# Fitting a helical minibinder to ComFB

A protein surface that mixes hydrocarbon with charge poses a chemical problem: a binder must cover the greasy side chains without leaving their charged neighbours short of water or a partner. Here that surface belongs to competence protein ComFB from Syntrophomonadaceae, and the binder has 87 residues and two helices.

Target sequence: MEYKLCNIAEQLVWQEIDNVLEQKPDACGCDKCRADIAAYALNKVKPQYVVSRKGEVFARTQSLENSFRVGLLVAITEAVEIVTAYPRHE

Starting binder: NPGLSPRERRRRFTINVLKRSNRRQIRESGRVLRDLLELIAEVEERLRRGGDREASEEEIAEDERNIALVAKYKATNQRILRALERQ

Backbone model:
């Protein structure tokens, strides 16, 4: 397939989860908690859907803006706080 | 600062997290900005050559939109690269 729909925000959230978890020693980093954190954060950030190399490059460049990066990390931090308080892991 | 809302305290924590992970962010940002430079060069070379001089009106309009995008993202690229060099 020449075109593939992807959400750049999803890739960015997965890239940053460990950074936030490293700074919160009371947080659980298991696979289930990480998935819950990612889902929570992704429901709070603006999605960045793209279908082409040009679109992907522009979206990734825009995601380097400080305001976007801070907003993304705030959403992940909120997610970690919620999941830490109410874990759903076994 | 004791006057901050919980949301503002969280924002400050997040900014500190960004600063502490700076080395990884520099590597990832460098890759993204390299890809942007390659895309910009491809667009500029296409426009410079005029190789599709018999291009349709839609292709001409797309080239004009790409010129505007290139100007915007060159400025963004320079600003981000300077910020990364300071870290």
């Amino acid at each position: 397939m020449e075109y593939k729909l992807c959400n750049i925000a999803e890739q960015l959230v997965w890239q940053e989860i460990d950074n936030v978890l490293e700074q919160k020693p009371d947080a659980c980093g298991c696979d289930k908690c990480r998935a819950d954190i990612a889902a929570y954060a992704l429901n709070k950030v603006k999605p960045q859907y793209v279908v082409s190399r040009k679109g992907e490059v522009f979206a990734r460049t825009q995601s380097l803006e400080n305001s976007f990066r801070v907003g993304l990390l705030v959403a992940i931090t909120e997610a970690v706080e919620i999941v830490t308080a109410y874990p759903r892991h076994e | 600062n004791p006057g901050l809302s919980p949301r503002e305290r969280r924002r400050r924590f997040t900014i500190n997290v960004l600063k502490r992970s700076n080395r990884r962010q520099i590597r990832e940002s460098g890759r993204v900005l390299r890809d942007l430079l390659e895309l910009i060069a491809e667009v500029e070379e296409r426009l410079r050559r005029g190789g599709d001089r018999e291009a349709s009106e839609e292709e001409i309009a797309e080239d004009e939109r790409n010129i505007a995008l290139v100007a915007k993202y060159k400025a963004t690229n320079q600003r981000i690269l300077r910020a990364l060099e300071r870290q």

All structures and outcomes here are model predictions, untested by experiment. Each variant is built on the incumbent, the best design so far, and compared with it. Residues belong to the binder unless marked as the target's.

## The later turns of helix 1 and the neighbouring helix

Q: Determine whether p.Val32Thr retains, exceeds or falls short of the starting design's predicted binding.

A: It falls short. The edit replaces a methyl with a hydroxyl on helix 1, possibly weakening hydrophobic packing. Neither design has a reliable placement on the target, so contacts cannot confirm this.

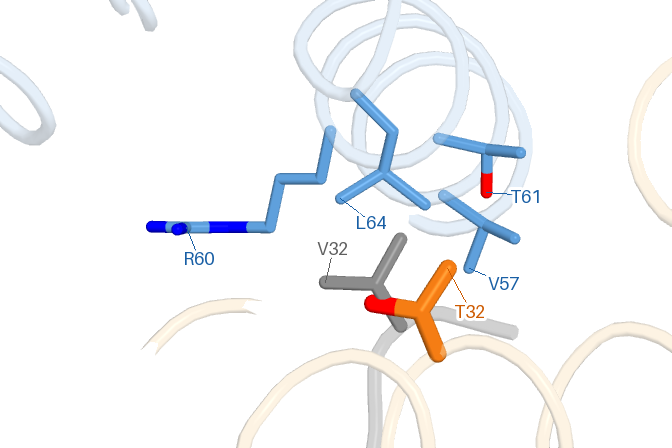
The p.Val32Thr edit with target Val57, Arg60, Thr61 and Leu64; close-ups show old side chains in gray, new ones in orange and target residues in blue. Only one of the repeated predictions is pictured each time, with dashes for its possible hydrogen bonds; some don't hold up in repeat predictions, and the text doesn't count them.

Q: Is p.Glu62Val predicted to hold the target more firmly than the incumbent does?

A: No, less firmly. Helix 2 loses a charge and gains a β-branched residue, generally less suited to helices. Without a settled complex, the cause is uncertain.

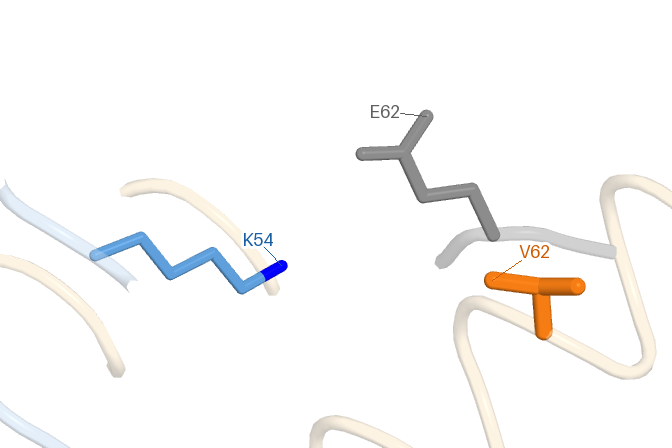
The p.Glu62Val edit with target Lys54.

Q: Does p.Asp35Glu/p.Leu39Glu enhance modelled binding?

A: No, it reduces it. On helix 1, one acid lengthens and another replaces a leucine a turn away. Lost hydrophobic surface may matter, but there are no dependable contacts to consult.

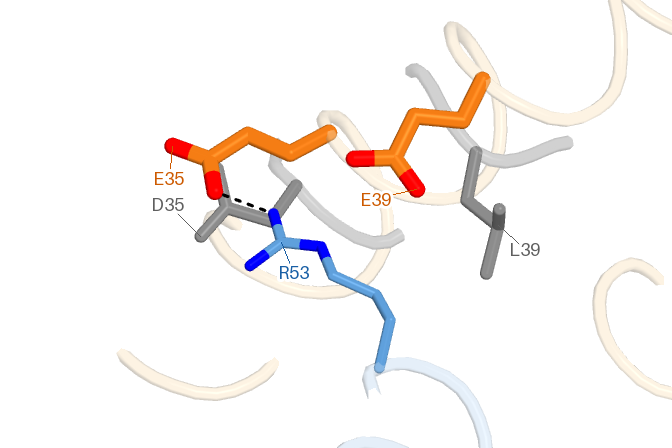
The p.Asp35Glu/p.Leu39Glu edits with target Arg53.

## Along helix 1 and toward the end of helix 2

Q: Report the expected binding of p.Arg10Asn/p.Val17Gln/p.Gln25Glu relative to the incumbent.

A: Likely impaired. Helix 1 becomes more negative and trades a hydrophobic valine for an amide. The binder remains unplaced, and no single edit can be blamed.

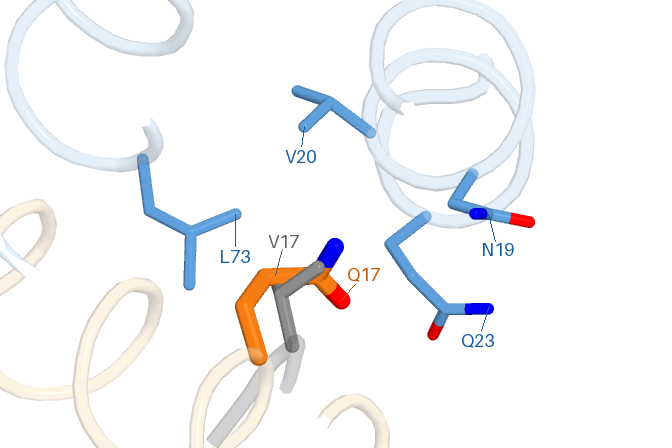
The p.Val17Gln edit with target Asn19, Val20, Gln23 and Leu73.

Q: Determine whether p.Arg24Phe/p.Glu28Arg retains, exceeds or falls short of the incumbent's computed binding.

A: It falls short. An aromatic ring replaces one charge on helix 1, and another charge is reversed. Either could spoil electrostatic pairing, though the docking is too uncertain to tell.

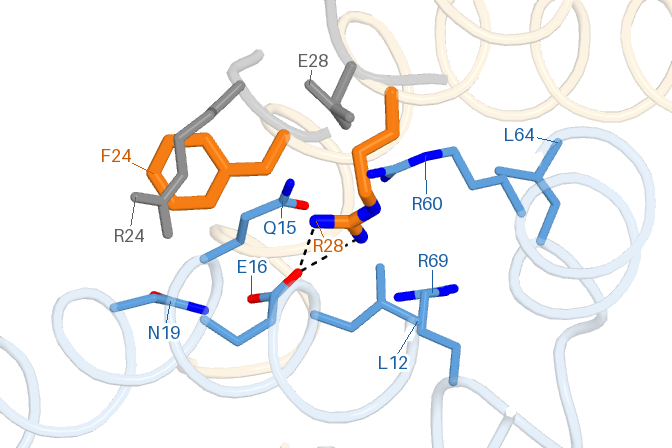
The p.Arg24Phe/p.Glu28Arg edits with target residues including Gln15, Glu16 and Arg60.

Q: Would p.Leu33Ala/p.Ala83Ile be expected to grip the target more firmly?

A: No, less firmly. Helix 1 loses hydrophobic bulk while the end of helix 2 gains some. This might disturb the binder's own packing; no trustworthy interface emerges to explain it.

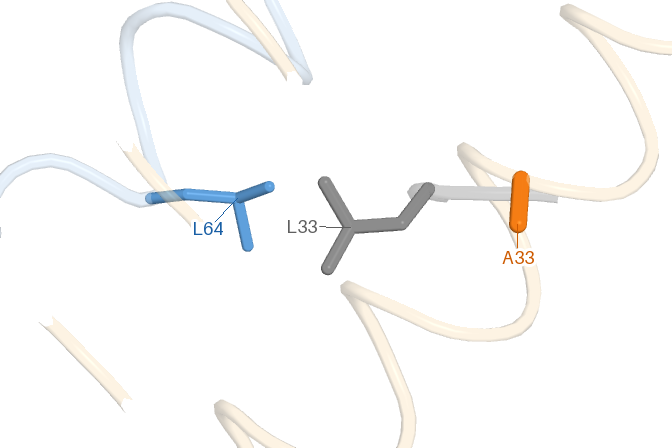
The p.Leu33Ala edit with target Leu64.

Q: Does p.Arg24Ala/p.Tyr73Phe enhance predicted binding?

A: No, it reduces it. Helix 1 gives up a long cationic side chain and helix 2 a hydroxyl. Both could make polar bonds, but their partners, if any, are unresolved.

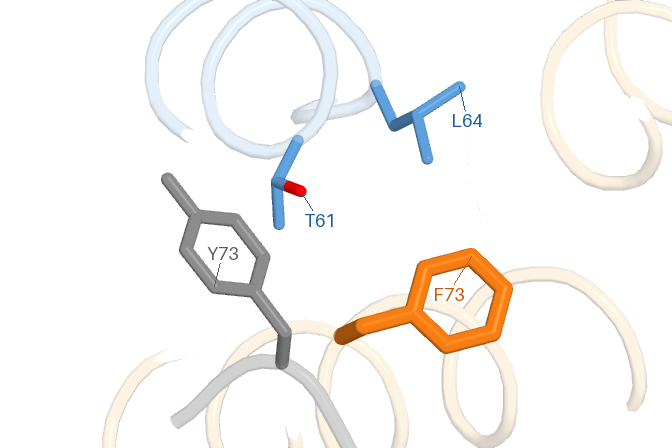
The p.Tyr73Phe edit with target Thr61 and Leu64.

Q: Report the expected binding outcome of p.Arg10Lys/p.Glu28Leu.

A: Likely impaired. Of these helix 1 edits, the first preserves charge and the second replaces an acid with hydrocarbon. With no defined binding mode, their effects cannot be separated. The starting design remains the incumbent.

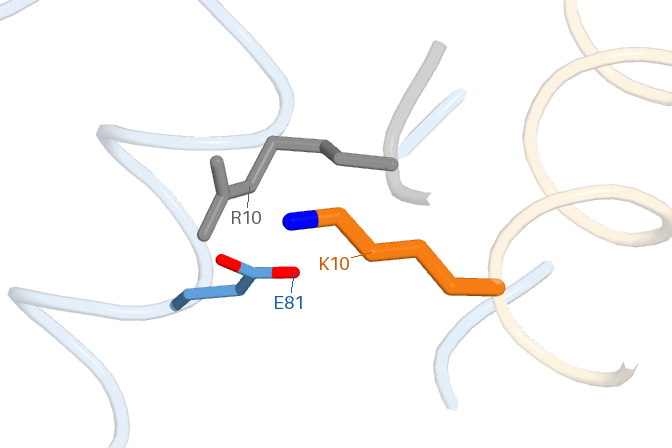
The p.Arg10Lys edit with target Glu81.

## Polar and aromatic positions on both helices

Q: Determine whether p.Arg20Lys/p.Asn66Gln retains, exceeds or falls short of the incumbent's predicted binding.

A: It far exceeds it, and both edits are carried forward. A well-defined complex now appears. On helix 1, Lys20 lies against target Asn19 and forms a salt bridge with target Glu22. On helix 2, Gln66 hydrogen-bonds to target Lys54. Lysine's compact charged tip and glutamine's extra reach may fit these partners better, but neither edit is tested alone.

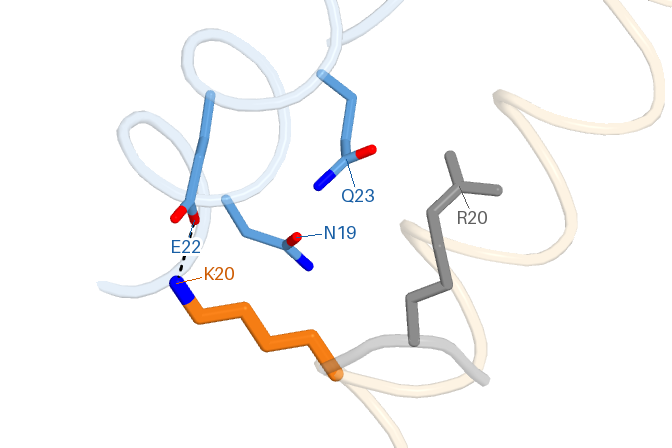
The p.Arg20Lys edit with target Asn19, Glu22 and Gln23.

Q: Is the target predicted to be held more firmly after p.Ser21Tyr/p.Ile80Leu?

A: No, far less firmly. In the incumbent, Ser21 on helix 1 hydrogen-bonds to target Glu16 and touches target Leu73, while Ile80 on helix 2 meets target Leu64 and Glu65. The variant loses its defined placement. Tyrosine may be too large for the serine's space, although the reshaped side chain at 80 could contribute.

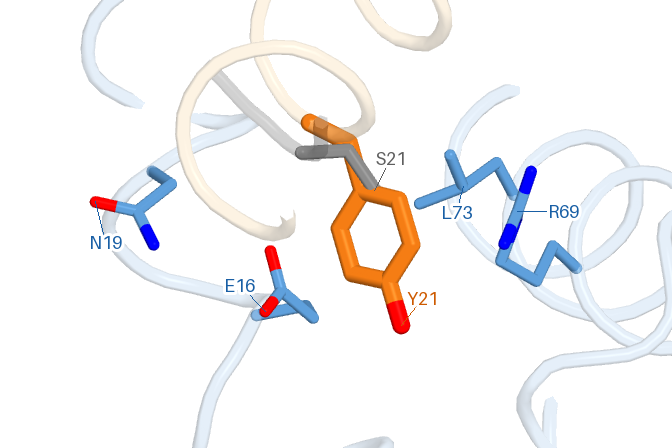
The p.Ser21Tyr edit with target Glu16, Asn19, Arg69 and Leu73.

Q: Does p.Gln66Trp/p.Tyr73His enhance computed binding?

A: No, it greatly reduces it. Before these helix 2 edits, Gln66 bonds to target Lys54 and Tyr73 rests on target Phe58, Thr61 and Gln62; afterward, no reliable complex forms. Tryptophan is bulky and lacks glutamine's acceptor oxygen, while histidine offers a smaller, more polar ring. Either might unsettle the fit.

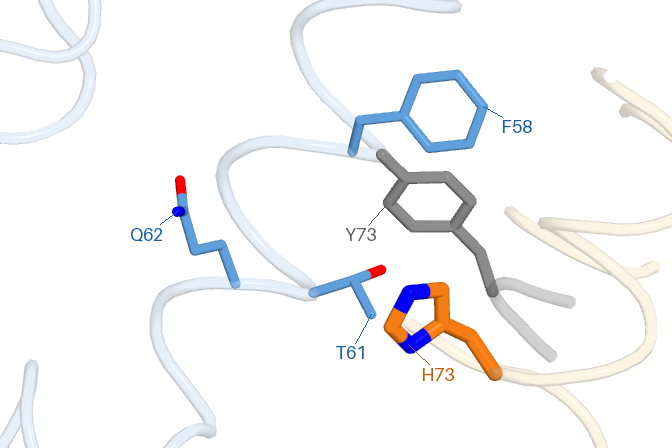
The p.Tyr73His edit with target Phe58, Thr61 and Gln62.

Q: Report the expected binding outcome of p.Phe13Tyr/p.Asp35Lys/p.Leu36Phe.

A: Likely much impaired. Along the incumbent's helix 1, Phe13 nestles against target Gln23, Lys24 and Thr77, Asp35 against target Val57, and Leu36 against target Val57 and Phe58. The variant no longer docks convincingly. A buried hydroxyl, a reversed charge or an oversized ring could each be responsible.

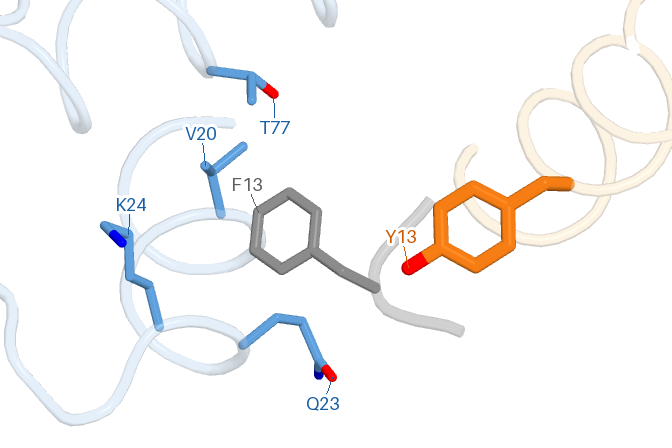
The p.Phe13Tyr edit with target Val20, Gln23, Lys24 and Thr77.

## The interface around target Lys54, Leu64 and Arg69, and its margins

Q: Determine whether p.Lys19Leu retains, exceeds or falls short of the incumbent's modelled binding.

A: It far exceeds it, and Leu19 is kept. Neither side chain at this helix 1 position makes a lasting target contact, so direct contacts do not explain the gain. Elsewhere, Val32 reaches target Leu64, Glu59 pairs with target Lys54, and Glu62 meets target Phe58. Hydrogen bonds from Arg24 to the target Gln15 backbone and from Gln66 to target Lys54 disappear, as does Leu69's contact with target Phe58. Leucine may act indirectly, through the binder's fold or seating.

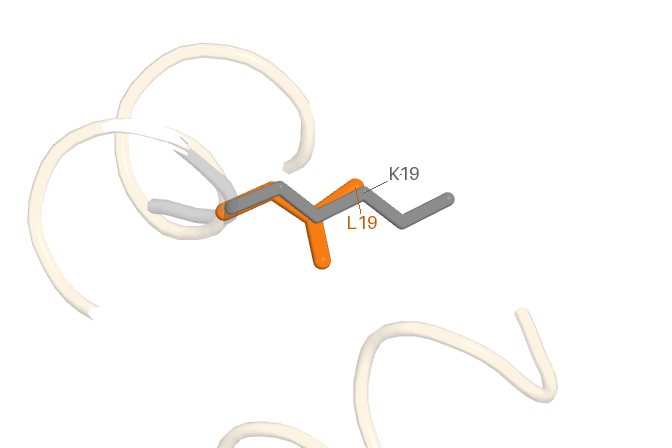
The p.Lys19Leu edit, with no target residue near enough to draw.

Q: Would p.Leu18Val/p.Glu59Lys/p.Tyr73Ser be expected to bind more firmly?

A: No, about as firmly, so the incumbent stays. Position 18 on helix 1 only grazes the target either way. On helix 2, positions 59 and 63 lose their salt bridges to target Lys54, and Ser73 keeps tyrosine's contact with target Leu64 but not with target Thr61 or Glu65. Compensation may come from Arg24 bonding to the target Gln15 backbone and Asp35 pairing with target Arg60.

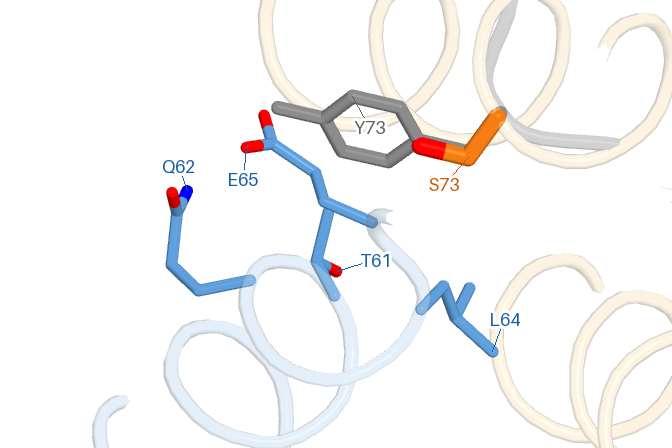
The p.Tyr73Ser edit with target Thr61, Gln62, Leu64 and Glu65.

Q: Does p.Gln25Thr/p.Arg65Glu enhance predicted binding?

A: No, it reduces it sharply. On helix 1, Thr25 preserves glutamine's packing against target Leu64 and Arg69, but hydrogen-bonds to that arginine instead of the target Ser63 backbone. The Val32, Glu59 and Glu62 contacts gained with Leu19 vanish, though others form. Position 65 on helix 2 has no steady partner before or after, so any effect of its charge reversal is presumably indirect.

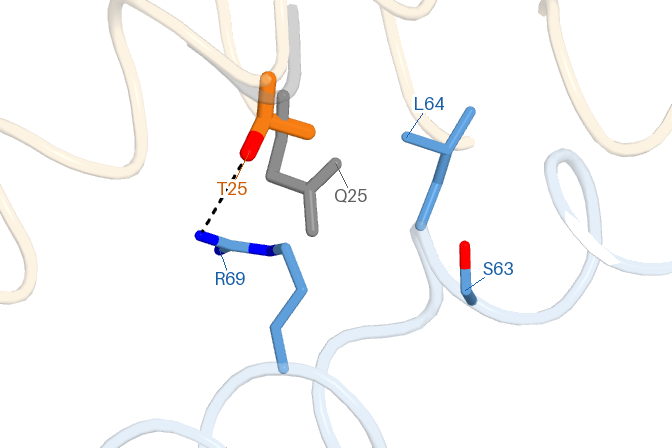
The p.Gln25Thr edit with target Ser63, Leu64 and Arg69.

Q: Report the expected binding outcome of p.Glu59Leu/p.Glu62Arg/p.Tyr73Leu.

A: Likely impaired. On helix 2, Leu59 forfeits the salt bridge to target Lys54, and Arg62, still against target Phe58, brings positive charge near that lysine. Leu73 keeps target Leu64 and Glu65 but loses target Thr61. Repulsion is a plausible cause, though Val32 also parts from target Thr61 and Leu64.

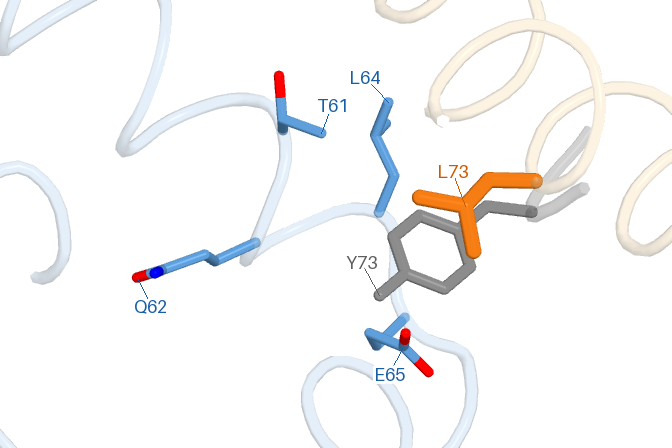
The p.Tyr73Leu edit with target Thr61, Gln62, Leu64 and Glu65.

Q: Determine whether p.Gln25Thr alone retains, exceeds or falls short of the incumbent's computed binding.

A: It falls short. The hydrogen bond again moves from the target Ser63 backbone to target Arg69. Ser21, Gln66 and Leu69 gain contacts with target Arg69, Lys54 and Phe58 respectively, while Val32, Glu59 and Glu62 lose theirs with target Leu64, Lys54 and Phe58. The same changes accompany p.Gln25Thr/p.Arg65Glu, whose larger drop suggests that Glu65 adds a cost the contacts do not reveal.

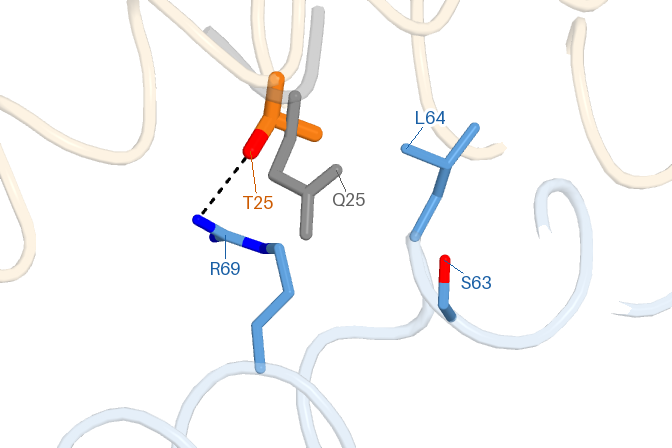
The p.Gln25Thr edit beside target Ser63, Leu64 and Arg69.

Q: Is p.Leu18Val/p.Asn22Pro predicted to hold the target more firmly?

A: No, far less firmly. On the incumbent's helix 1, Leu18 only brushes target Arg69, Val70 and Leu73, and Asn22 just reaches target Arg69, yet the variant has no dependable placement. Proline lacks the backbone NH needed for helical hydrogen bonding and may distort the helix. It is the likelier cause, since Val18 also appears in a variant comparable to the incumbent, but neither edit is tested alone.

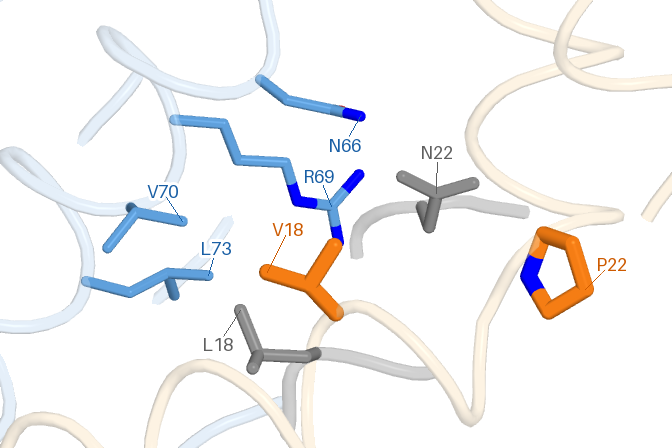
The p.Leu18Val/p.Asn22Pro edits with target Asn66, Arg69, Val70 and Leu73.

Q: Does p.Gln25Thr/p.Arg27Ala/p.Ser56Asn enhance modelled binding?

A: Yes, it enhances it, and all three edits are kept. Thr25 again exchanges the bond to the target Ser63 backbone for one to target Arg69, while positions 27 on helix 1 and 56 on helix 2 have no persistent target contact before or after. Arg24 regains the target Gln15 backbone, Asp35 pairs with target Arg60, and Leu69 meets target Thr61. Asp63, Gln66 and Tyr73 lose links to target Lys54, Gln62 and Thr61 respectively. Since Thr25 alone is unfavorable, Ala27, Asn56 or both probably tip the balance, perhaps by changing how the helices sit.

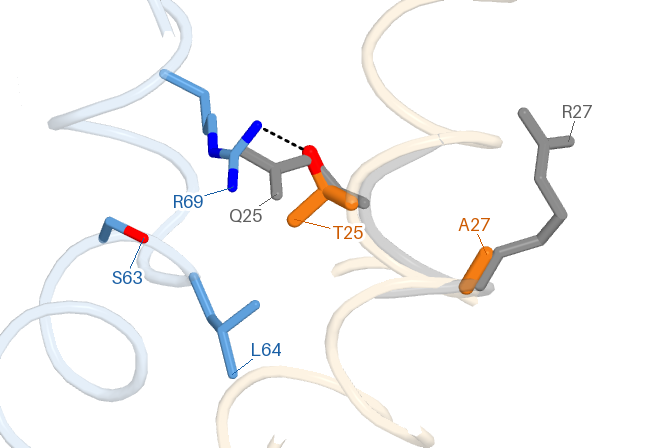
The p.Gln25Thr/p.Arg27Ala edits with target Ser63, Leu64 and Arg69.

## What the ComFB surface asks of a binder

The best design overall carries p.Lys19Leu/p.Arg20Lys/p.Gln25Thr/p.Arg27Ala/p.Ser56Asn/p.Asn66Gln. It has a confidently modelled interface and is predicted to bind far better than the start.

Its sequence: NPGLSPRERRRRFTINVLLKSNRRTIAESGRVLRDLLELIAEVEERLRRGGDREANEEEIAEDERQIALVAKYKATNQRILRALERQ

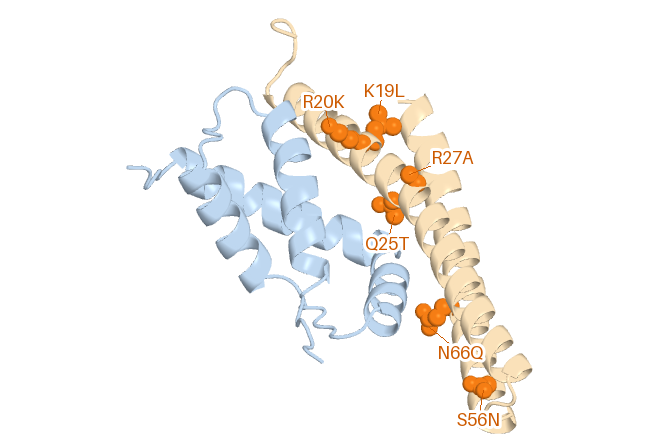
The whole complex, with the target pale blue, the binder pale orange and side chains that differ from the start as orange spheres.

The predictions favor hydrophobic cover for two patches. Binder Phe13 and Val17 lie over target Val20, Gln23 and their neighbours. Binder Val32, Leu36, Leu39, Leu69 and Val70, joined by Gln66, cover the stretch around target Val57, Phe58, Thr61 and Leu64.

Around these patches they favor complementary charge. Binder Lys20 and Arg24 meet target Glu22 and Glu16, while binder acids face target Arg60 from positions 28 and 35, target Arg53 from 38 and 42, and target Lys54 from 59 and 62. Small hydroxyl side chains at binder positions 21 and 25 bond to target Glu16 and Arg69, although Thr25 is favored only alongside its companion edits. Leucine at 19 is strongly preferred to lysine despite making no lasting target contact.

The predictions argue against a hydroxyl at binder position 32 and against losing the acid at 62. Less certainly, because the edits come in groups, they also disfavor bulky rings at 21, 36 and 66, positive charge at 28 and 35, an acid at 65, and proline within helix 1.